Shaping a minibinder to a DUF4174 protein

The surface covered by this binder is a patch where helix, strand and loop meet on a DUF4174 domain-containing protein from Mariniflexile. Nonpolar side chains lie there among positively charged arginine and lysine. The 64-residue binder faces it with two helices and a C-terminal tail.

Target sequence: MCYLKTLLFFLFFFNINTIIAQDMDAHKWKNRVLLVLSDDDNNLIFKNQINEFKAHEKELKDRKLIVYQISKEGYAIGLNQVSNWQKTTKTYKIYKKDKKSSFEIILIGLDGGEKLRQSDFITSEALFRVIDVMPMRRSELKNK

Starting binder: MSEYEIKIMLRDLELFKLYEKYEKKIIELALNGNDEKAEELMEEMLKEWEEIVKKYGIEADYFD

In silico complex, binder last:
């Protein structure tokens, strides 16, 4: 039996969670990714979150962060207002987990793994504290 | 499946268990502004990480 099969299930399960972010594969080992999800274009938490990140754009770039704005109807990359969202229902369905909340934010690390998921607003300072403790970020800071 | 592939899978299982033991706590401490404790736990985890990598003799990338 089954210890090896159980191990293979755990390794497979771990890999599946990473593969759920498959549209993000191009960012792996290049960028950290922030997914900012809302159920409605006029969601106030979403607007406040994007404005918070705009106020810290240099510090986001220093940490190699790429932001995805995600709604039920599609997504856009970056913090600027964009006129050509990529229309898809797939991205929201893949990443949105809390069905009761109108908002979620997800941090995906350099390894493609989910590091943080919450349904509440996050300050840039709190986000940066999470990133700055990570091994690759610590190495980046030592070389400055 | 080769012995080398099995060895990598076992190493990765141990590394996965190590990160499950520490990572959520480290992130929680960092979120809450307990930076010194978060860094202490990260150093502790990295020491154990090095021991596991040494045990198997196969280099591994950090989870980040």
């Amino acid at each position: 039996m089954c210890y090896l099969k159980t191990l293979l299930f755990f390794l497979f399960f771990f890999n599946i969670n990473t593969i759920i972010a498959q549209d993000m594969d191009a960012h792996k080992w290049k960028n950290r990714v922030l997914l900012v999800l809302s159920d409605d274009d006029n969601n106030l938490i979403f607007k406040n979150q994007i404005n918070e990140f705009k106020a810290h754009e240099k510090e986001l770039k220093d940490r190699k962060l790429i932001v995805y704005q995600i709604s039920k109807e599609g997504y856009a990359i970056g913090l600027n207002q964009v006129s050509n969202w990529q229309k898809t229902t797939k991205t929201y369905k893949i990443y949105k987990k809390d069905k009761k909340s109108s908002f979620e934010i997800i941090l995906i690390g350099l390894d493609g793994g989910e590091k943080l998921r919450q349904s509440d607003f996050i300050t840039s300072e709190a986000l940066f504290r999470v990133i700055d403790v990570m091994p690759m970020r610590r190495s980046e800071l030592k070389n400055k | 499946m080769s012995e080398y592939e099995i060895k990598i899978m076992l190493r990765d299982l141990e590394l996965f268990k190590l990160y499950e033991k520490y990572e959520k706590k480290i992130i929680e401490l960092a979120l809450n502004g307990n930076d010194e404790k978060a860094e202490e736990l990260m150093e502790e985890m990295l020491k154990e990480w090095e021991e596991i990598v040494k045990k198997y003799g196969i280099e591994a990338d950090y989870f980040d």

Nothing here is measured in the lab: the structures are predictions, and each effect is judged by computation from the modelled interface. Every design is made from the best one so far, the baseline, and compared with it. Mutations always refer to the binder.

At the start, the binder's first helix lies against target K115, V130 and V133. Its second helix meets target R129, P135 and R138, and its tail reaches target W29, L110 and M136.

Design 1, I27→V/G33→N/D61→N, underperforms in silico. In the first helix, I27 touches target K115, V130 and M134, whereas the shorter valine reaches only V130. N33, in the loop between the helices, leans on target R129, and position 61 stays beside target W29. Reduced nonpolar contact at 27 is a plausible cost, and the starting binder remains the baseline.

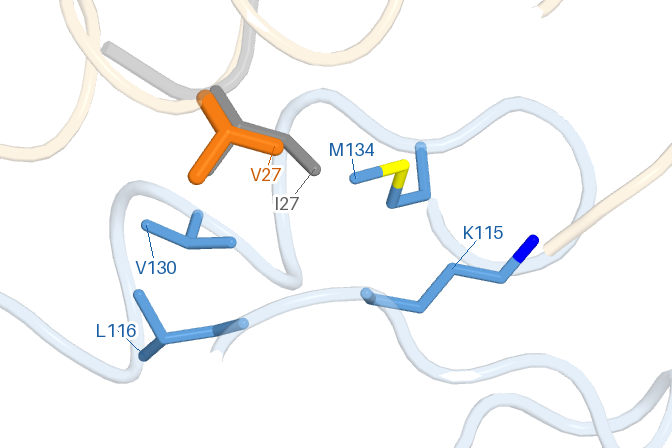
I27→V near target K115, L116, V130 and M134, with the old side chain gray, the new one orange and target residues blue. Each close-up shows one of several predicted models, with close polar atoms joined by dashes; the text counts only contacts that most of the models share.

Design 2, L10→F/F16→Y/L46→N, has much lower predicted affinity. Positions 10 and 16 make no lasting target contact before or after. In the second helix, however, L46 rests against target P135, and asparagine gives that up. A polar amide is probably a poor partner for the nonpolar proline ring. These mutations are dropped.

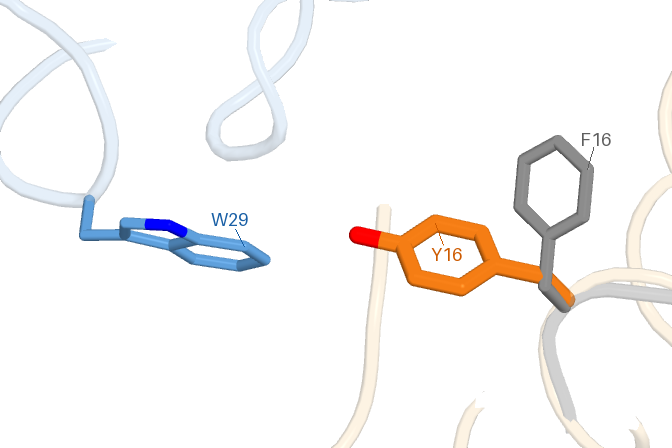
F16→Y and target W29, with the old binder laid onto the new pose.

Design 3, D12→Q/L31→M/E39→K, underperforms badly in silico, and the binder can no longer be placed reliably. D12 has no regular partner in the baseline, but L31 sits against target L116 and V130, where flexible methionine may fit less well. E39 lies close to target R138, so lysine there could bring like charges together. The baseline stands.

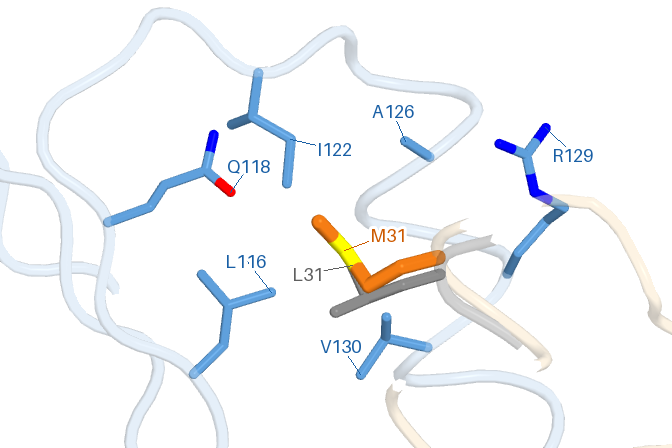
L31→M among target L116, Q118, I122, A126, R129 and V130.

Design 4, E23→Q/D61→K/F63→P, has higher predicted affinity. In the first helix, E23 forms a salt bridge with target K115, while Q23 hydrogen-bonds to both K115 and the backbone of target E114. In the tail, K61 keeps the contact with target W29, and P63 settles against target P135, which phenylalanine only grazes. Proline restricts the backbone and may hold the tail in a useful shape, though no mutation can be credited alone. All three carry forward into the new baseline.

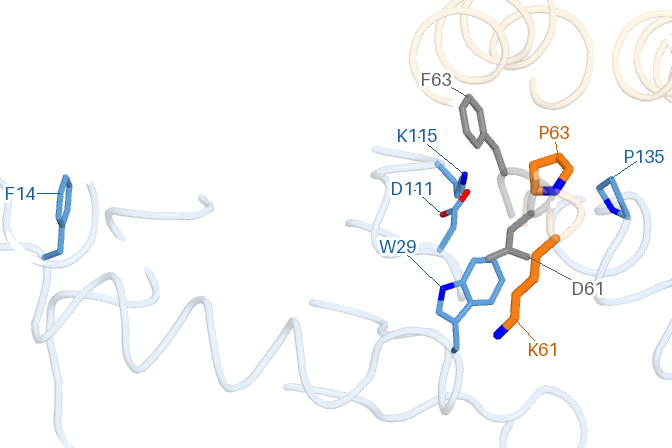
F63→P and D61→K with target F14, W29, D111, K115 and P135.

Design 5, L29→A/A38→L/E39→D, outperforms the baseline by a wide margin in silico. Binder position 29 has no stable target contact in either form. In the second helix, A38 scarcely reaches target V133, whereas L38 lies against both V133 and R129. Leucine plausibly fills space between the valine and the arginine's hydrocarbon stem. D39 preserves the salt bridge that E39 makes with target R138, using a shorter side chain.

The binder also shifts. Its Y19 now touches target K115 and M134 and hydrogen-bonds to the K115 backbone, while Q23 loses its earlier hydrogen bonds. The gain may owe something to this new seating as well as to local fit. This design becomes the baseline.

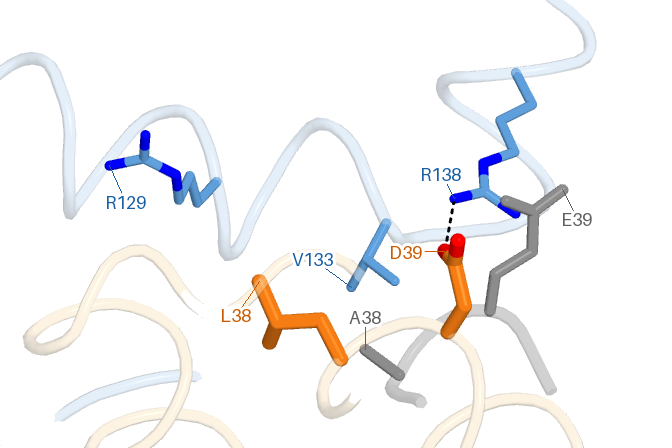
E39→D and A38→L beside target R129, V133 and R138.

Design 6, L31→V/L38→K/D64→S, has sharply lower predicted affinity. It yields no dependable arrangement, so the explanation must come from the baseline. There L31 touches target I122, which valine may not reach, and lysine at 38 would put a positive charge beside target R129. D64, the binder's terminal residue, forms a salt bridge with target R32 and hydrogen-bonds to the backbone at target L110, D111 and R137. Serine removes its side-chain charge. Nothing is kept.

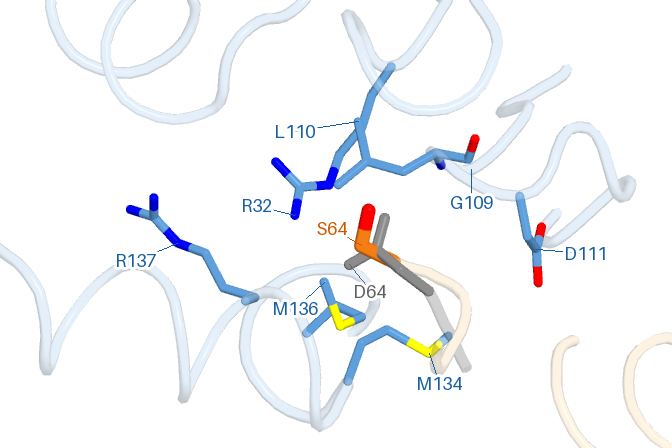
D64→S laid onto the baseline pose, near target R32, G109, L110, D111, M134, M136 and R137.

Design 7, Y19→S/D35→E/L46→Y, strongly underperforms in silico and leaves the binder's position uncertain. Serine is probably too small to replace the Y19 ring against target K115 and M134. E35 retains the charge that D35 pairs with target R129 but changes its reach, and tyrosine may crowd target P135. The baseline is unchanged.

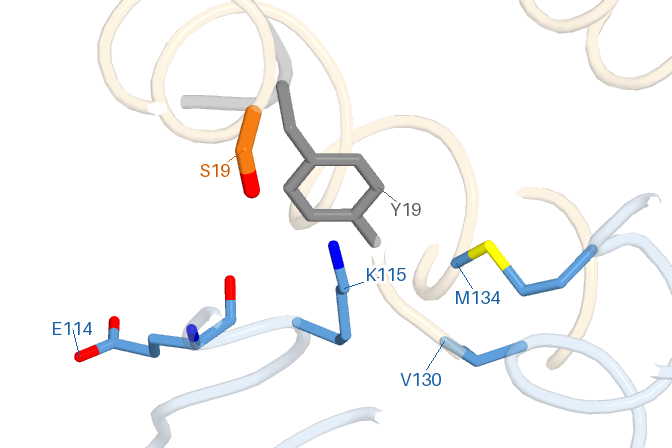
Y19→S laid onto the baseline pose, near target E114, K115, V130 and M134.

With design 8, F16→Y/I27→L/A30→D, predicted affinity is lower. F16 now lies against target D111 and G113, and tyrosine adds a hydrogen bond to the D111 backbone. Position 27 trades target L116 for R129, V130 and V133, while D30 gains a salt bridge with R129 where alanine hardly makes contact. These look like gains, but the binder moves, losing the hydrogen bonds from Y19 to target K115 and from Q23 to target E114. The contacts do not clearly explain the net loss, and the design is set aside.

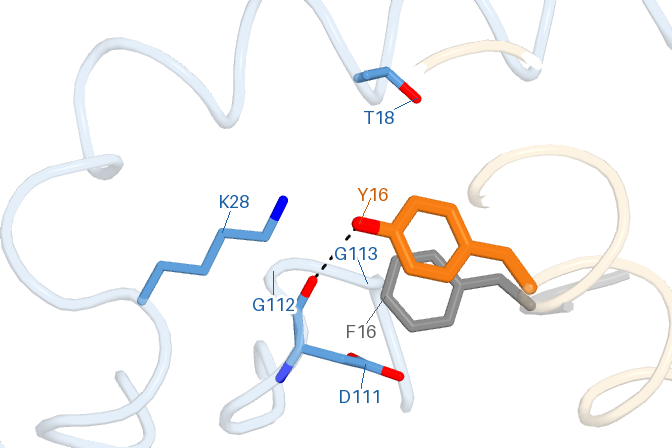
F16→Y with target T18, K28, D111, G112 and G113, the old binder laid onto the new pose.

Design 9, D35→G/M42→Y/P63→R, has far lower predicted affinity, with no trustworthy placement. Glycine removes the salt bridge to target R129 and may loosen the second helix. M42 lies along target V133, M134 and P135, a contour that a rigid ring may follow less easily. Arginine at 63 gives up the proline that rests on target P135 and hydrogen-bonds through its backbone to target M136. None is retained.

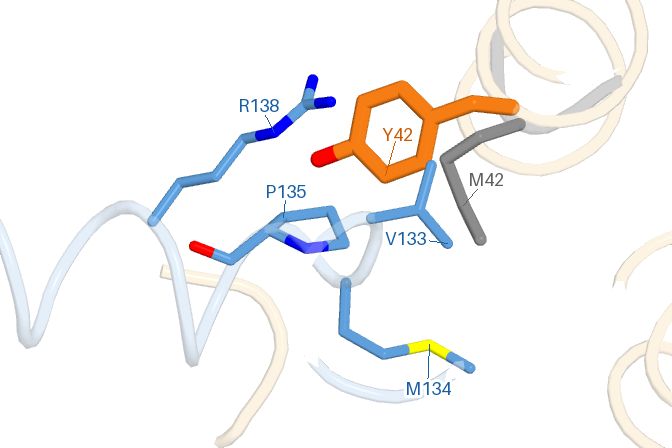
M42→Y laid onto the baseline pose, beside target V133, M134, P135 and R138.

Design 10, Q23→R/Y62→M/D64→F, underperforms heavily in silico, and the complex is left poorly defined. Baseline Q23 hydrogen-bonds to target E114 and touches K115, so arginine might be drawn to the first but repelled by the second. Methionine removes the Y62 ring from target P135 and M136, and phenylalanine puts uncharged bulk into the polar network around D64. The baseline holds.

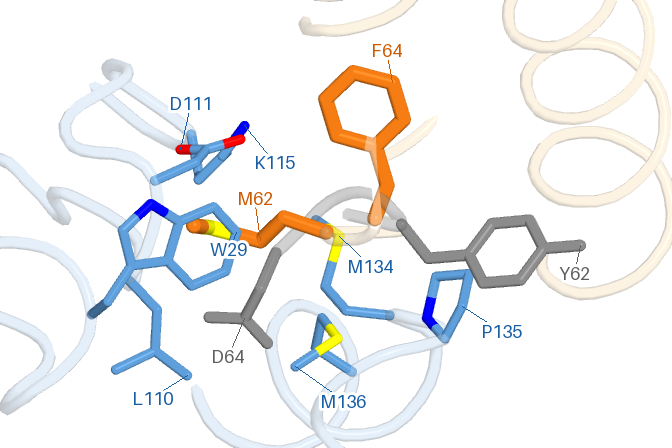
D64→F and Y62→M laid onto the baseline pose, with target W29, L110, D111, K115, M134, P135 and M136.

For design 11, D35→V/L38→W/D64→S, predicted affinity falls steeply, and no clear binding mode emerges. The binder loses the acidic side chains facing target R129 and R32. Tryptophan is nonpolar like L38, but may be too large for the space beside target V133. The set is discarded.

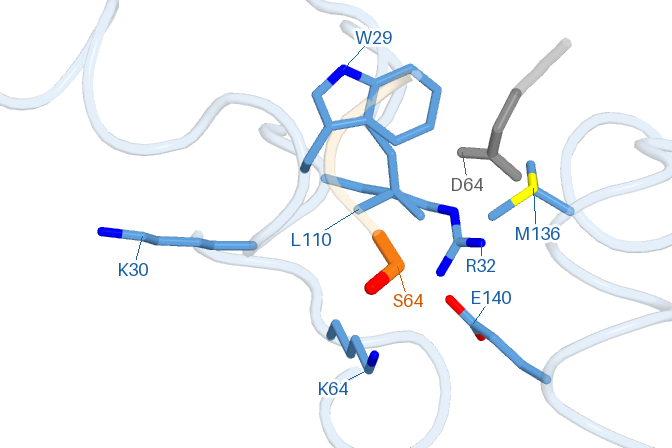
D64→S laid onto the baseline pose, with target W29, K30, R32, K64, L110, M136 and E140.

Design 12, G33→A/L38→Y/L46→H, also underperforms greatly in silico and cannot be positioned with confidence. G33 only brushes target R129, but its flexibility may help the chain turn between helices. Both leucines give way to more polar rings, which probably fit less well against target V133 and P135. The baseline stays.

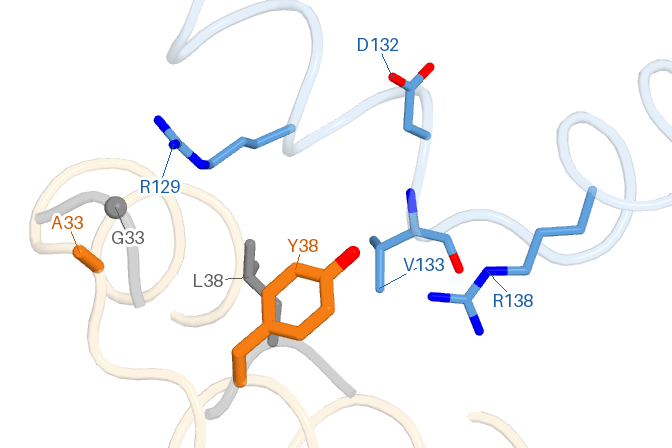
L38→Y and G33→A laid onto the baseline pose, near target R129, D132, V133 and R138.

Predicted affinity is much lower for design 13, Q23→R/A30→T/L31→Q, whose placement is unresolved. Arginine again brings positive charge toward target K115. A30 sits just off target A126, R129 and V130, perhaps with little room for branched threonine, and glutamine replaces the nonpolar partner of target I122 with a polar one. These mutations go no further.

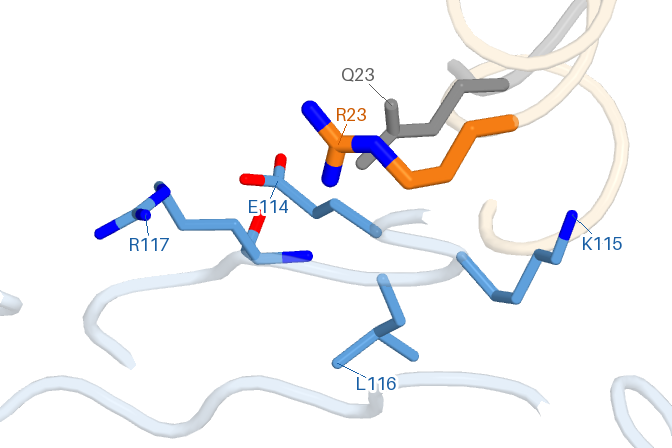
Q23→R laid onto the baseline pose, beside target E114, K115, L116 and R117.

Design 14, L38→A/M42→K/D64→E, underperforms markedly in silico, without a credible docked structure. Alanine gives back the reach that leucine has toward target R129 and V133, and lysine puts a charge against the nonpolar stretch from target V133 to P135. Glutamate keeps the charge at 64 but may be too long, though the other mutations could explain the whole loss. The baseline is kept.

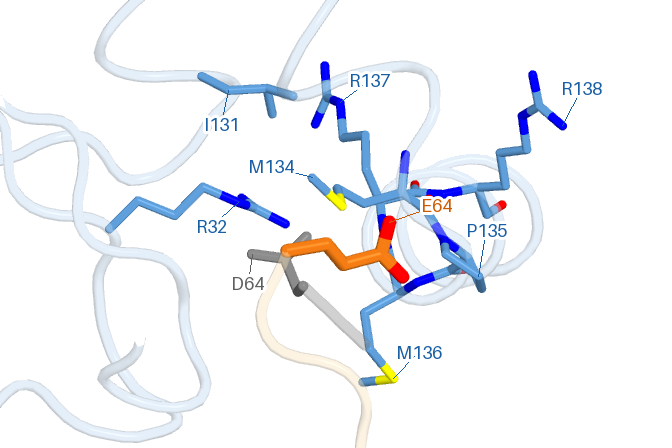
D64→E laid onto the baseline pose, with target R32, I131, M134, P135, M136, R137 and R138.

Design 15, Y19→F/A30→L/D64→S, gives far lower predicted affinity and no settled orientation. Phenylalanine keeps the ring at 19 but lacks the hydroxyl that presumably bonds to the target K115 backbone. Leucine at 30 may crowd the target helix, and serine again removes the acidic side chain near target R32. Nothing carries forward.

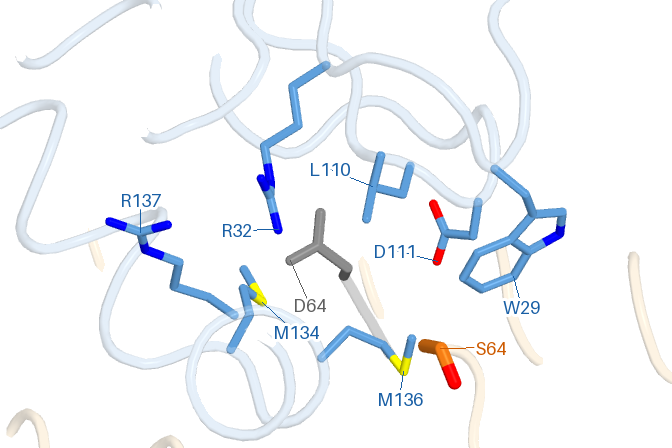
D64→S laid onto the baseline pose, with target W29, R32, L110, D111, M134, M136 and R137.

Design 16, D39→I/L46→V/D64→H, underperforms by a large margin in silico, leaving the interface in doubt. Isoleucine cannot pair with target R138, and histidine is a poor substitute for aspartate beside target R32. Valine stays nonpolar but may fall short of target P135. The baseline is unaffected.

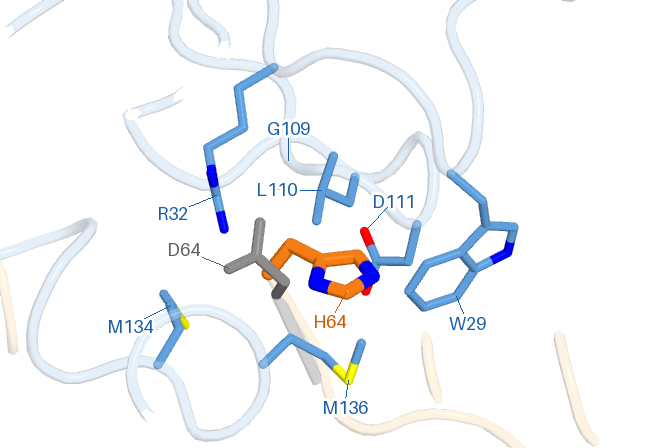
D64→H laid onto the baseline pose, with target W29, R32, G109, L110, D111, M134 and M136.

Design 17, Y19→D/L31→R/D64→A, has much lower predicted affinity and no reliable fit. Charged residues replace the ring against target M134 and the leucine against target I122, probably at the expense of nonpolar contact. Alanine at 64 offers no side-chain charge or hydrogen bond. This set is also dropped.

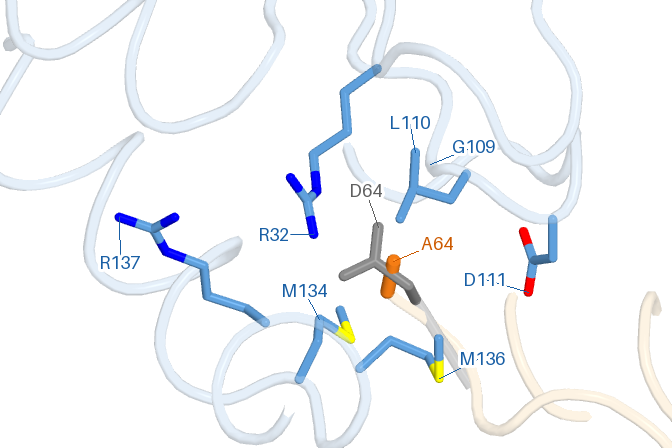
D64→A laid onto the baseline pose, with target R32, G109, L110, D111, M134, M136 and R137.

The best binder overall is design 5, which carries E23→Q/L29→A/A38→L/E39→D/D61→K/F63→P. Its interface is predicted with confidence, and it far outperforms the starting binder in silico.

Final binder: MSEYEIKIMLRDLELFKLYEKYQKKIIEAALNGNDEKLDELMEEMLKEWEEIVKKYGIEAKYPD

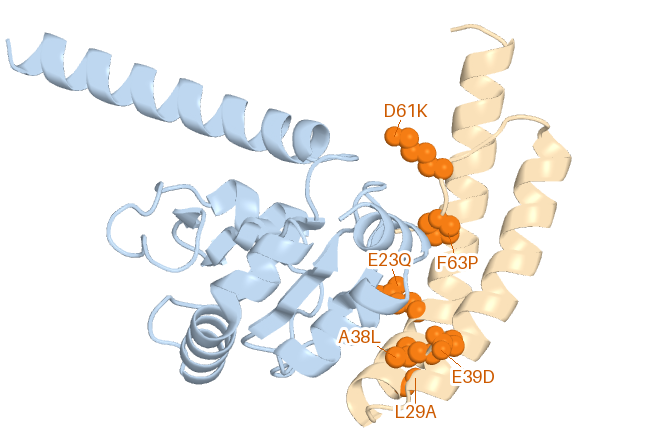
The final complex, with the target pale blue, the binder pale orange and side chains that differ from the start as orange spheres.

Because mutations always come in groups, the preferences at single positions are inferences. The predictions favor a nonpolar center of moderately sized side chains: binder L38, M42 and L46 along target V133 to P135, and I26, I27 and L31 against target V130, L116 and I122. Around it they favor aspartates at 35, 39 and 64, facing target R129, R138 and R32. Along the target's D111 to K115 segment, they favor a ring at 16, tyrosine at 19 and neutral, polar glutamine at 23. In the tail, they favor K61 by target W29, Y62 and P63 against target P135, and D64 bonded to the target backbone.

The modelled results argue against charges or bulky rings in the nonpolar center, shortening its side chains, enlarging A30, placing positive residues opposite the target's own, and replacing D64. They also caution that a new salt bridge or hydrogen bond need not raise predicted affinity when the rest of the binder shifts with it.